User: The target is a CDGSH iron-sulfur domain-containing protein from Actinomycetota: MGVTSITPYRDGPLLVRGDFTLQDQDGNEIDPGRDTVALCRCGKSRMRPFCDGSHKLIGFRAPSGREGGRESPSGSAVPG

The starting binder is a nanobody, numbered sequentially along its chain: EVQLVESGGGLVQAGGSLRLSCVASGISDDDFFMAWYRQPPGNERDWVATIYDSYSRYADSVKGRFTVSRDNAKNTLYLQMNSLEPEDTATYYCWDILNGIWGQGTLVTVSS

Folding the sequences together gives this model.
């Protein structure tokens, strides 16, 4: 029974939990050294593909959900 | 609420060693994503090391001298600093990478 979740953290990495395999584009397994991993979304991590916190230092902005997809029906606060 | 408390700083002679601790509360074991930074007097905070359980990365200036580690049972991050140099003088901070939370810092002074 393997369930995998991937959660984009607001302004930060993709958090991957559950059963999954991480591999490079040639199919070689990458051992993250832990069960839950945080994958870089900002492109500036010194530990790519893993998050090292650089997103906070460079002011990276990205929604937790779809880009432009979550807006209150009443037109209240908009991400970004 | 996430709280980070650094300790273990002090005055040490060049060539000496010191071990810093960062006790984290309010973070589950599975969400423990931590790094060490330092702020030399009059300068901005600089990255020192990031731990990813069994995988870690270090700034070039500290490679081979500093070792970051974690006590899984205590949600505690450590920084072992060996062969200290006066240039390592700084306030050292632990940092919760995911939540962007800093500790209050612990001062390390390396005398020549």
């Amino acid at each position: 029974m393997g369930v995998t979740s991937i959660t984009p953290y607001r302004d930060g990495p993709l958090l991957v939990r559950g059963d999954f395999t991480l591999q490079d584009q040639d199919g070689n397994e990458i051992d993250p050294g832990r069960d839950t991993v945080a994958l870089c979304r900002c492109g500036k991590s010194r530990m790519r593909p893993f998050c090292d916190g650089s997103h906070k230092l460079i002011g990276f902005r990205a929604p937790s959900g779809r880009e432009g997809g979550r807006e209150s029906p009443s037109g209240s606060a908009v991400p970004g | 609420e996430v709280q980070l408390v650094e300790s273990g700083g002090g005055l040490v002679q060049a060539g000496g060693s010191l071990r810093l601790s960062c006790v984290a509360s309010g973070i589950s074991d599975d969400d423990f994503f931590m790094a060490w930074y330092r702020q030399p007097p009059g300068n901005e905070r600089d990255w020192v090391a990031t731990i990813y359980d069994s995988y870690s990365r270090y700034a070039d200036s500290v490679k081979g001298r500093f070792t970051v580690s974690r006590d899984n049972a205590k949600n505690t991050l450590y920084l072992q600093m060996n062969s200290l140099e006066p240039e390592d003088t700084a306030t050292y901070y632990c940092w919760d990478i995911l939540n962007g939370i800093w500790g209050q810092g612990t001062l390390v002074t390396v005398s020549s």

Where do they meet?

Model: The nanobody's CDR1 lies against target Leu15, Arg17 and the stretch from Arg34 to Ala38. CDR2 meets target Pro32, Arg34, Met47 and Phe50, while CDR3 reaches target Tyr9, Pro13, Leu15 and residues around a short helix, Asp52 to Leu57. All structures and outcomes here are computed rather than measured, with each substitution's effect inferred from a model's assessment of the interface. Each candidate is compared with the template, the best nanobody so far.

User: What do Asp31Glu and Gly100Ser do?

Model: Computed binding is essentially unchanged, so the template stays. Glu31 in CDR1 keeps the salt bridge to target Arg17, and Ser100 in CDR3 adds a hydrogen bond to target His55. Losses elsewhere may offset this: nanobody Asp30 drops its hydrogen bond to target Thr36, and Trp95 leaves target Leu57.

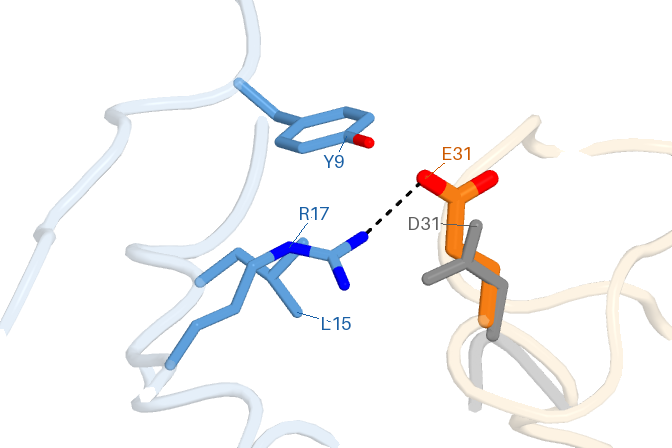
Asp31Glu near target Tyr9, Leu15 and Arg17, with the old side chain gray, the new one orange and target residues blue. Each close-up shows one of several predicted models, with close polar atoms joined by dashes; the description keeps to bonds found in a majority of the models.

User: And Tyr52Glu in CDR2?

Model: It is predicted to weaken binding. The tyrosine rests against target Pro32, Arg34, Met47 and Phe50 and hydrogen-bonds to the Ala38 backbone. Glutamate yields no reliable pose, perhaps because a charge suits this largely nonpolar patch poorly.

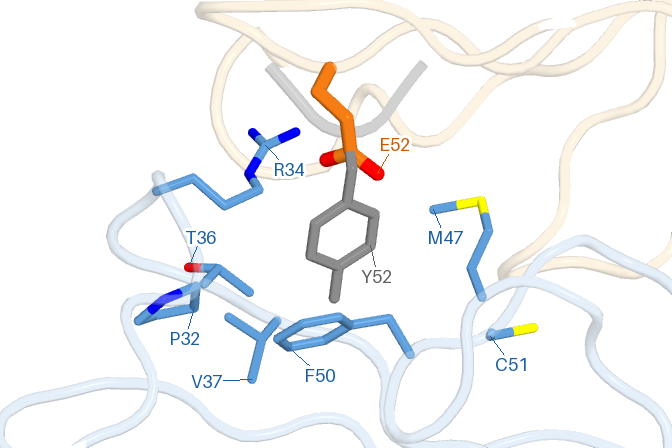
Tyr52Glu with target Pro32, Arg34, Met47 and Phe50.

User: What about Phe32Leu, Phe33Leu and Ile97Tyr together?

Model: The calculation disfavors them and cannot place the nanobody with confidence. In the template, Phe32 makes a backbone hydrogen bond to target Arg34, Phe33 covers target Leu15, Arg34 and Thr36 to Ala38, and Ile97 sits against target Asp52 and Gly53. Leucine may cover less surface and tyrosine may crowd its site, but the effects cannot be separated.

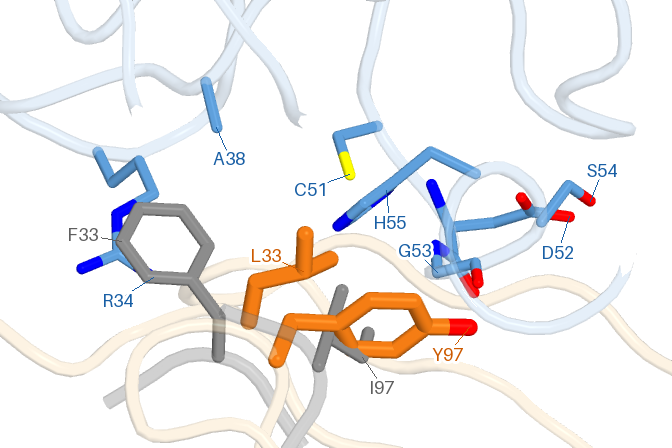
Ile97Tyr and Phe33Leu, laid onto the template's pose, with target Arg34, Ala38, Asp52 and Gly53.

User: How does Asp31Glu fare with Asn99Asp?

Model: This candidate is predicted to bind more tightly and becomes the template. Glu31 retains the bridge to target Arg17, though nanobody Asp30 loses its hydrogen bonds to target Arg34 and Thr36. In CDR3, Asn99 has no lasting contact, whereas Asp99 grazes target Tyr9 and Lys56. Its negative charge may complement the lysine, although neither substitution is tested alone.

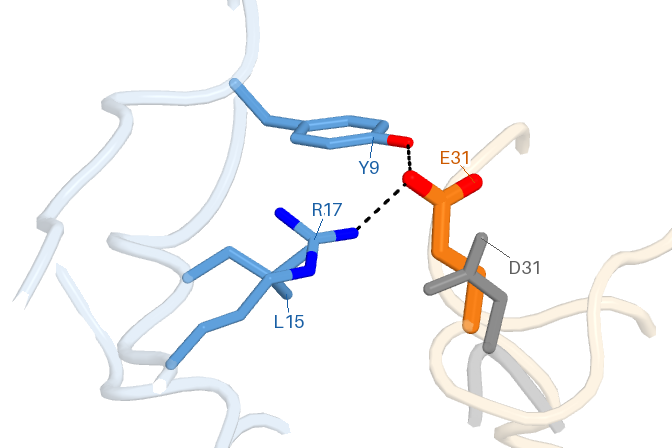
Asp31Glu beside target Tyr9, Leu15 and Arg17.

User: What happens with Asp53His and Ile97Tyr?

Model: Computed binding goes down sharply, and no dependable pose emerges. The template's Asp53 lies against target Arg34, where histidine would give up a complementary charge. Ile97 fits against target Asp52 and Gly53 and makes a backbone hydrogen bond to His55. Both candidates with Tyr97 are disfavored, hinting at limited room, but both carry other changes.

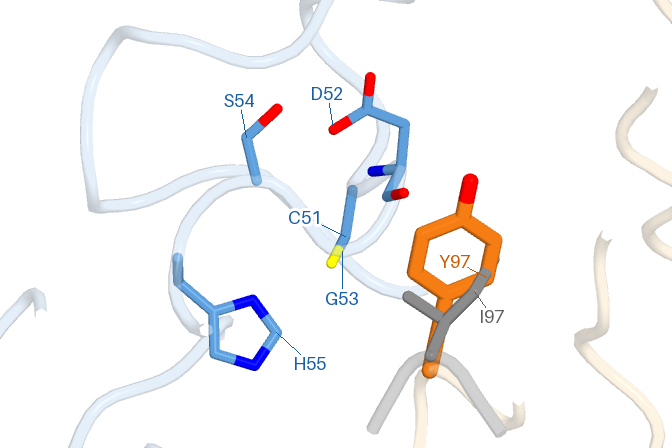
Ile97Tyr, laid onto the template's pose, with target Cys51 to His55.

User: And Tyr52Pro?

Model: It is predicted to strengthen binding, so Pro52 is carried forward. The contacts do not explain why: tyrosine's packing on target Arg34, Met47 and Phe50 and its hydrogen bond to Ala38 give way to glancing contact with Pro32 and Arg34. Proline may hold CDR2 in a suitable shape while, unlike glutamate, adding no charge.

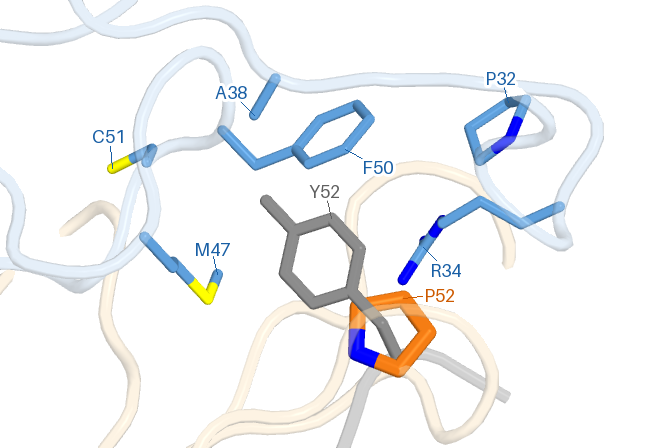
Tyr52Pro with target Pro32, Arg34, Met47 and Phe50.

User: What do Asp30Tyr, Pro52Tyr and Gly100Arg do?

Model: The calculation strongly disfavors them, leaving the pose uncertain. Tyr30 cannot make Asp30's salt bridge to target Arg17, Tyr52 reverses a favored substitution, and Arg100 brings a positive charge to where glycine skims target Lys56. Any of these could contribute.

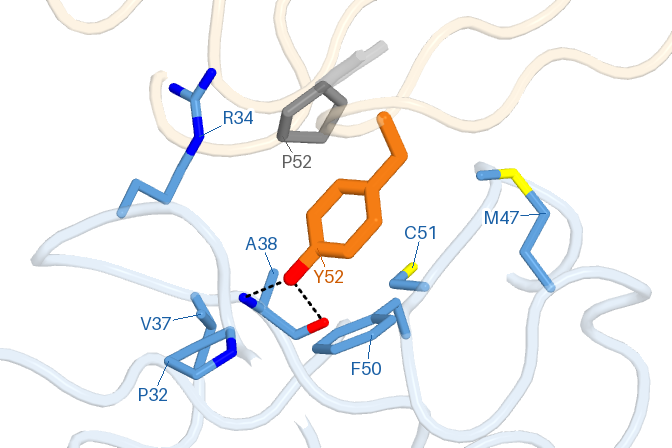
Pro52Tyr with target Pro32, Arg34, Ala38, Met47 and Phe50.

User: How about Glu31Phe with Asp99Val?

Model: The candidate is predicted to bind much more weakly and has no trustworthy pose. In the current template, Glu31 touches target Leu15 and pairs with Arg17, while Asp99 hydrogen-bonds to target Tyr9. Nonpolar side chains can supply neither the salt bridge nor that hydrogen bond, which probably accounts for the loss.

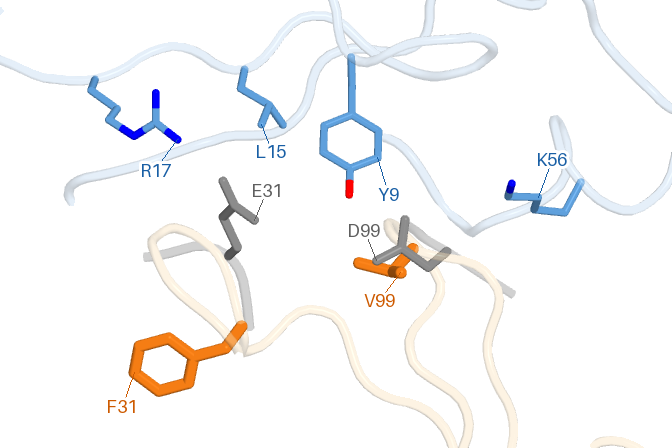
Glu31Phe and Asp99Val with target Tyr9, Leu15, Arg17 and Lys56.

User: And Glu31Gln, Pro52Tyr and Tyr55Ser?

Model: Computed binding goes down. Neutral Gln31 gives up the bridge to target Arg17, and the small Ser55 loses tyrosine's contact with target Pro32 and Phe50. Tyr52 again lies on target Arg34, Met47 and Phe50, but that evidently does not compensate.

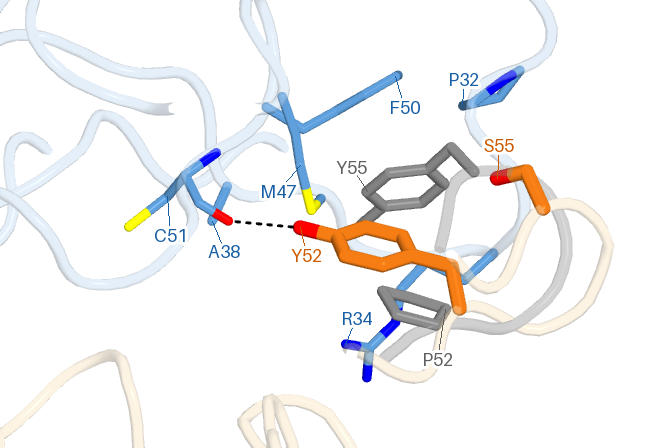
Pro52Tyr and Tyr55Ser with target Pro32, Arg34, Met47 and Phe50.

User: What about Glu31Asp, Pro52Tyr and Asp99Glu?

Model: Together they are predicted to weaken binding greatly. Asp31 still pairs with target Arg17, and Tyr52 leans on target Arg34. The longer Glu99, however, loses the hydrogen bond to target Tyr9, and nanobody Ile97 and Leu98 lose their backbone bonds to target His55. Charge alone may be insufficient at position 99, though the other substitutions cloud that reading.

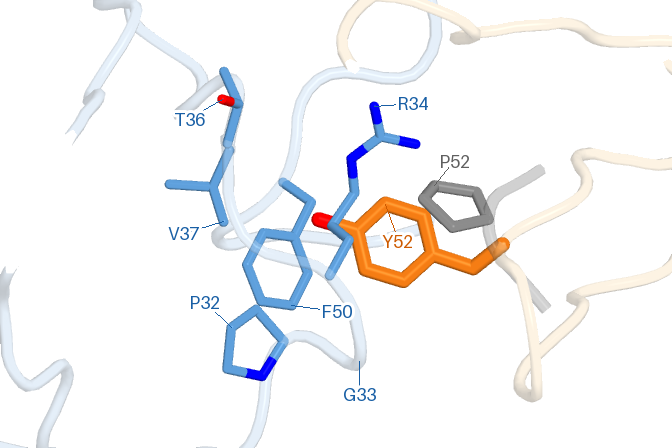
Pro52Tyr with target Pro32, Gly33, Arg34 and Phe50.

User: What comes of Phe32Tyr, Met34Leu and Ser56Pro?

Model: Computed binding goes up, and all three enter the template. Tyr32 keeps the backbone hydrogen bond to target Arg34, while positions 34 and 56 make no persistent contact before or after. Nanobody Glu31 switches its salt bridge from target Arg17 to Arg34 and bonds to the Thr36 backbone, despite nearing the like-charged Asp35. The benefit may come indirectly from loop shape, and no single substitution can be credited.

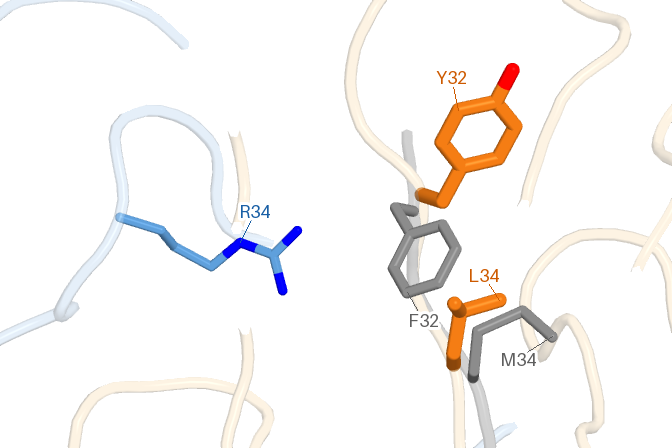
Phe32Tyr and Met34Leu with target Arg34.

User: And Phe33Leu with Arg57Lys?

Model: These conservative-looking changes are strongly disfavored by the calculation, and the pose is unresolved. The template's Phe33 spreads over target Arg34 and Thr36 to Ala38, and its Arg57 lies on target Met47. Each replacement lacks a flat group, the ring or the guanidinium, that may be needed for this packing.

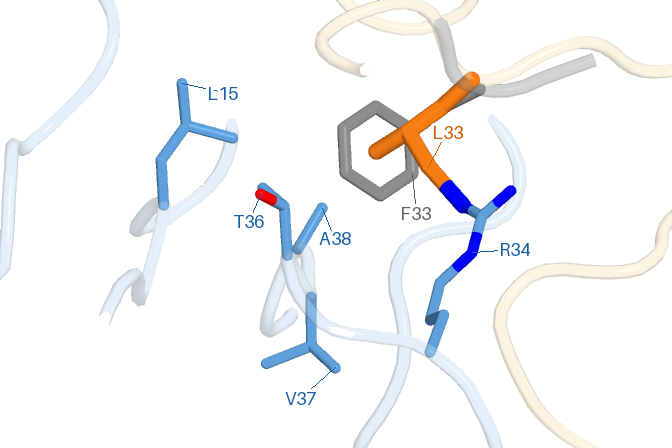
Phe33Leu with target Leu15, Arg34, Thr36, Val37 and Ala38.

User: What do Tyr32Phe, Ser54Ile and Gly100Asn do?

Model: Computed binding falls steeply. Locally little changes: Phe32 keeps its backbone bond to target Arg34, Asn100 brushes target Lys56 as glycine does, and Ile54 still meets target Asp31, though it has no hydroxyl and bonds through its backbone. The trouble may lie in CDR3, where Trp95, Leu98 and Asp99 lose contacts with target Leu57, His55 and Tyr9, respectively.

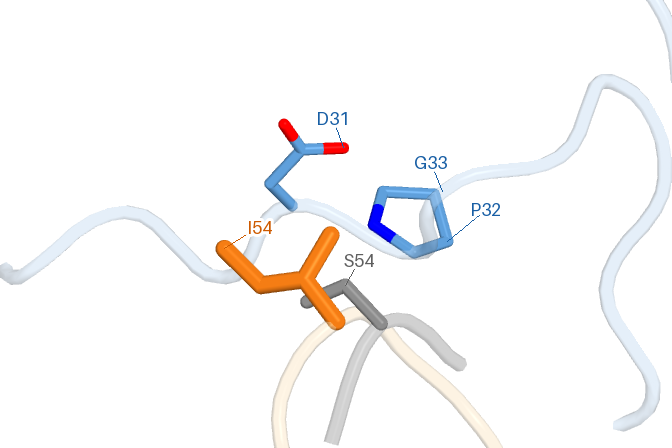
Ser54Ile with target Asp31, Pro32 and Gly33.

User: How do Tyr32Leu and Arg57Gln fare?

Model: This candidate is predicted to bind more weakly. Leu32 preserves the backbone bond to target Arg34, and Gln57 still touches target Met47, so those contacts explain little. Nanobody Glu31 swings back from target Arg34 to Arg17, suggesting that the ring at position 32 may help position CDR1.

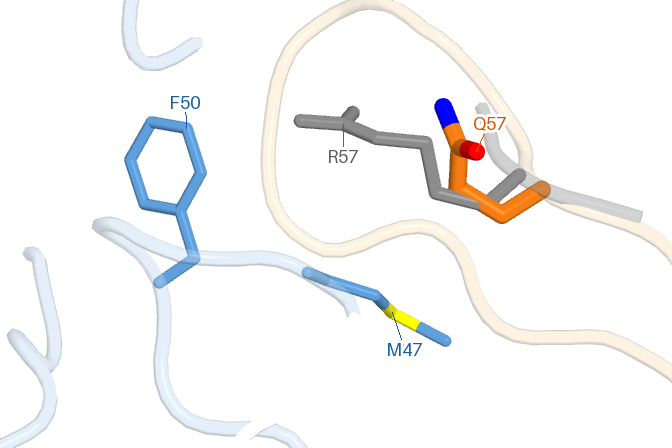
Arg57Gln with target Met47 and Phe50.

User: And Leu98Thr?

Model: On its own, it is predicted to weaken binding markedly. Leucine nestles among target Tyr9, Pro13 and Leu15. Threonine keeps the backbone bond to target His55, but of that patch it reaches only Tyr9, and nanobody Trp95 also loses target Leu57. A short, polar side chain seems unable to cover this hydrophobic surface.

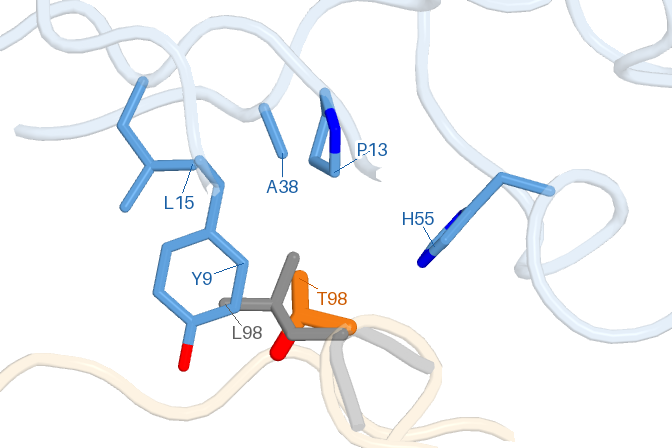
Leu98Thr with target Tyr9, Pro13, Leu15 and His55.

User: What about Asp53Leu and Asp99Val?

Model: The calculation heavily disfavors the pair and settles on no clear pose. The template's Asp53 now lies against target Pro32 and Phe50, so these contacts suggest no obvious objection to leucine. Valine cannot make Asp99's hydrogen bond to target Tyr9, a plausible cost shared with the earlier Val99 candidate.

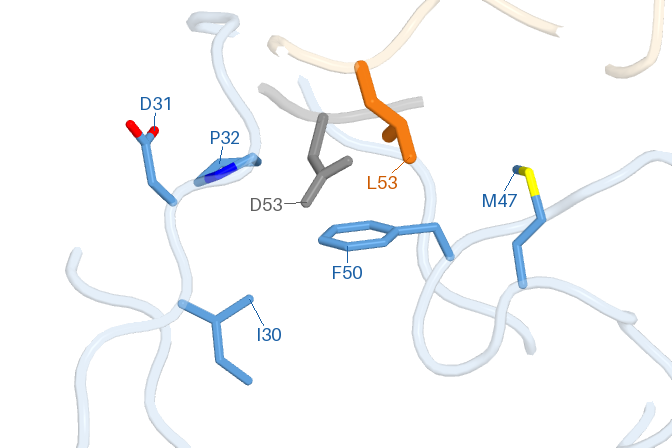
Asp53Leu with target Ile30, Asp31, Pro32, Met47 and Phe50.

User: And Arg57Glu with Gly100Asn?

Model: Computed binding drops a long way, with no convincing pose. Glu57 shortens the side chain lying on target Met47 and reverses its charge, while Asn100 may restrict the CDR3 backbone near target Lys56. Both also echo earlier disfavored candidates, so the cause remains open.

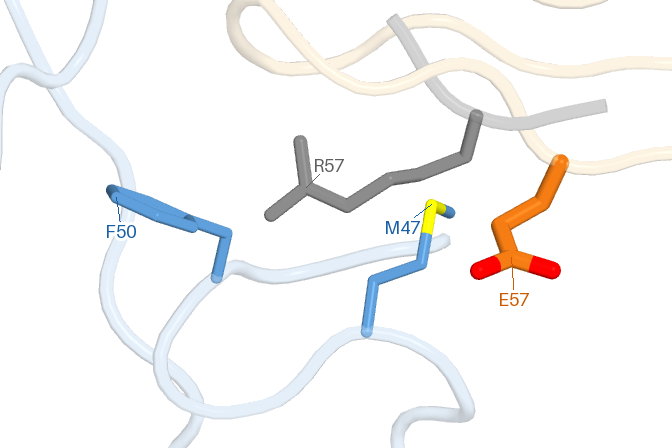
Arg57Glu with target Met47 and Phe50.

User: Which design is best overall?

Model: The one carrying Asp31Glu, Phe32Tyr, Met34Leu, Tyr52Pro, Ser56Pro and Asn99Asp. It is predicted to bind much more tightly than the starting nanobody, with a confidently modelled interface: EVQLVESGGGLVQAGGSLRLSCVASGISDDEYFLAWYRQPPGNERDWVATIPDSYPRYADSVKGRFTVSRDNAKNTLYLQMNSLEPEDTATYYCWDILDGIWGQGTLVTVSS

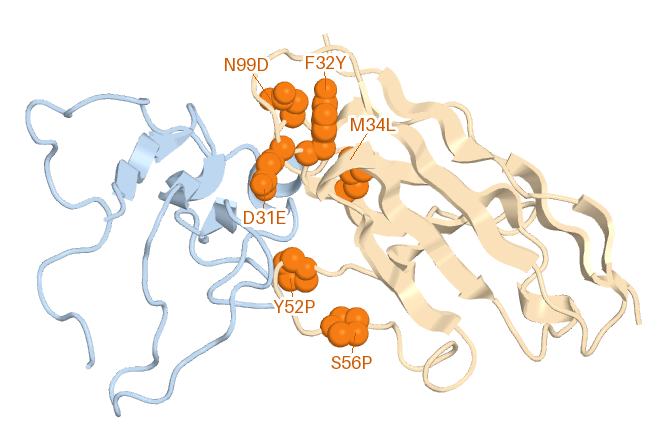
The final complex, with the target pale blue, the nanobody pale orange and side chains that differ from the start as orange spheres.

User: What does this target want from a binder?

Model: The predictions favor hydrophobic packing supported by well-placed acidic groups. The clearest evidence comes from single substitutions: nanobody position 98 prefers leucine to threonine against target Tyr9, Pro13 and Leu15, and position 52 prefers proline to tyrosine or glutamate near target Met47 and Phe50.

The other preferences are less certain because they come from combined changes. In CDR1, they are an acid at 31 facing a target arginine, tyrosine at 32, and phenylalanine at 33 across target Arg34 to Ala38. In CDR2, they are Asp53, Ser54 bonding to the backbone of target Asp31, and Arg57 on target Met47. In CDR3, they are Ile97 against target Asp52 and Gly53, and a short acid at 99 for target Tyr9. Nanobody Trp95 and the backbone bonds from positions 97 and 98 to target His55 complete that side of the interface.

The calculations argue against a negative charge at nanobody position 52 or a small polar residue at 98. More tentatively, they disfavor removing the acids at 31 and 99, losing the rings at 32 and 33, replacing Arg57, or putting tyrosine at 97.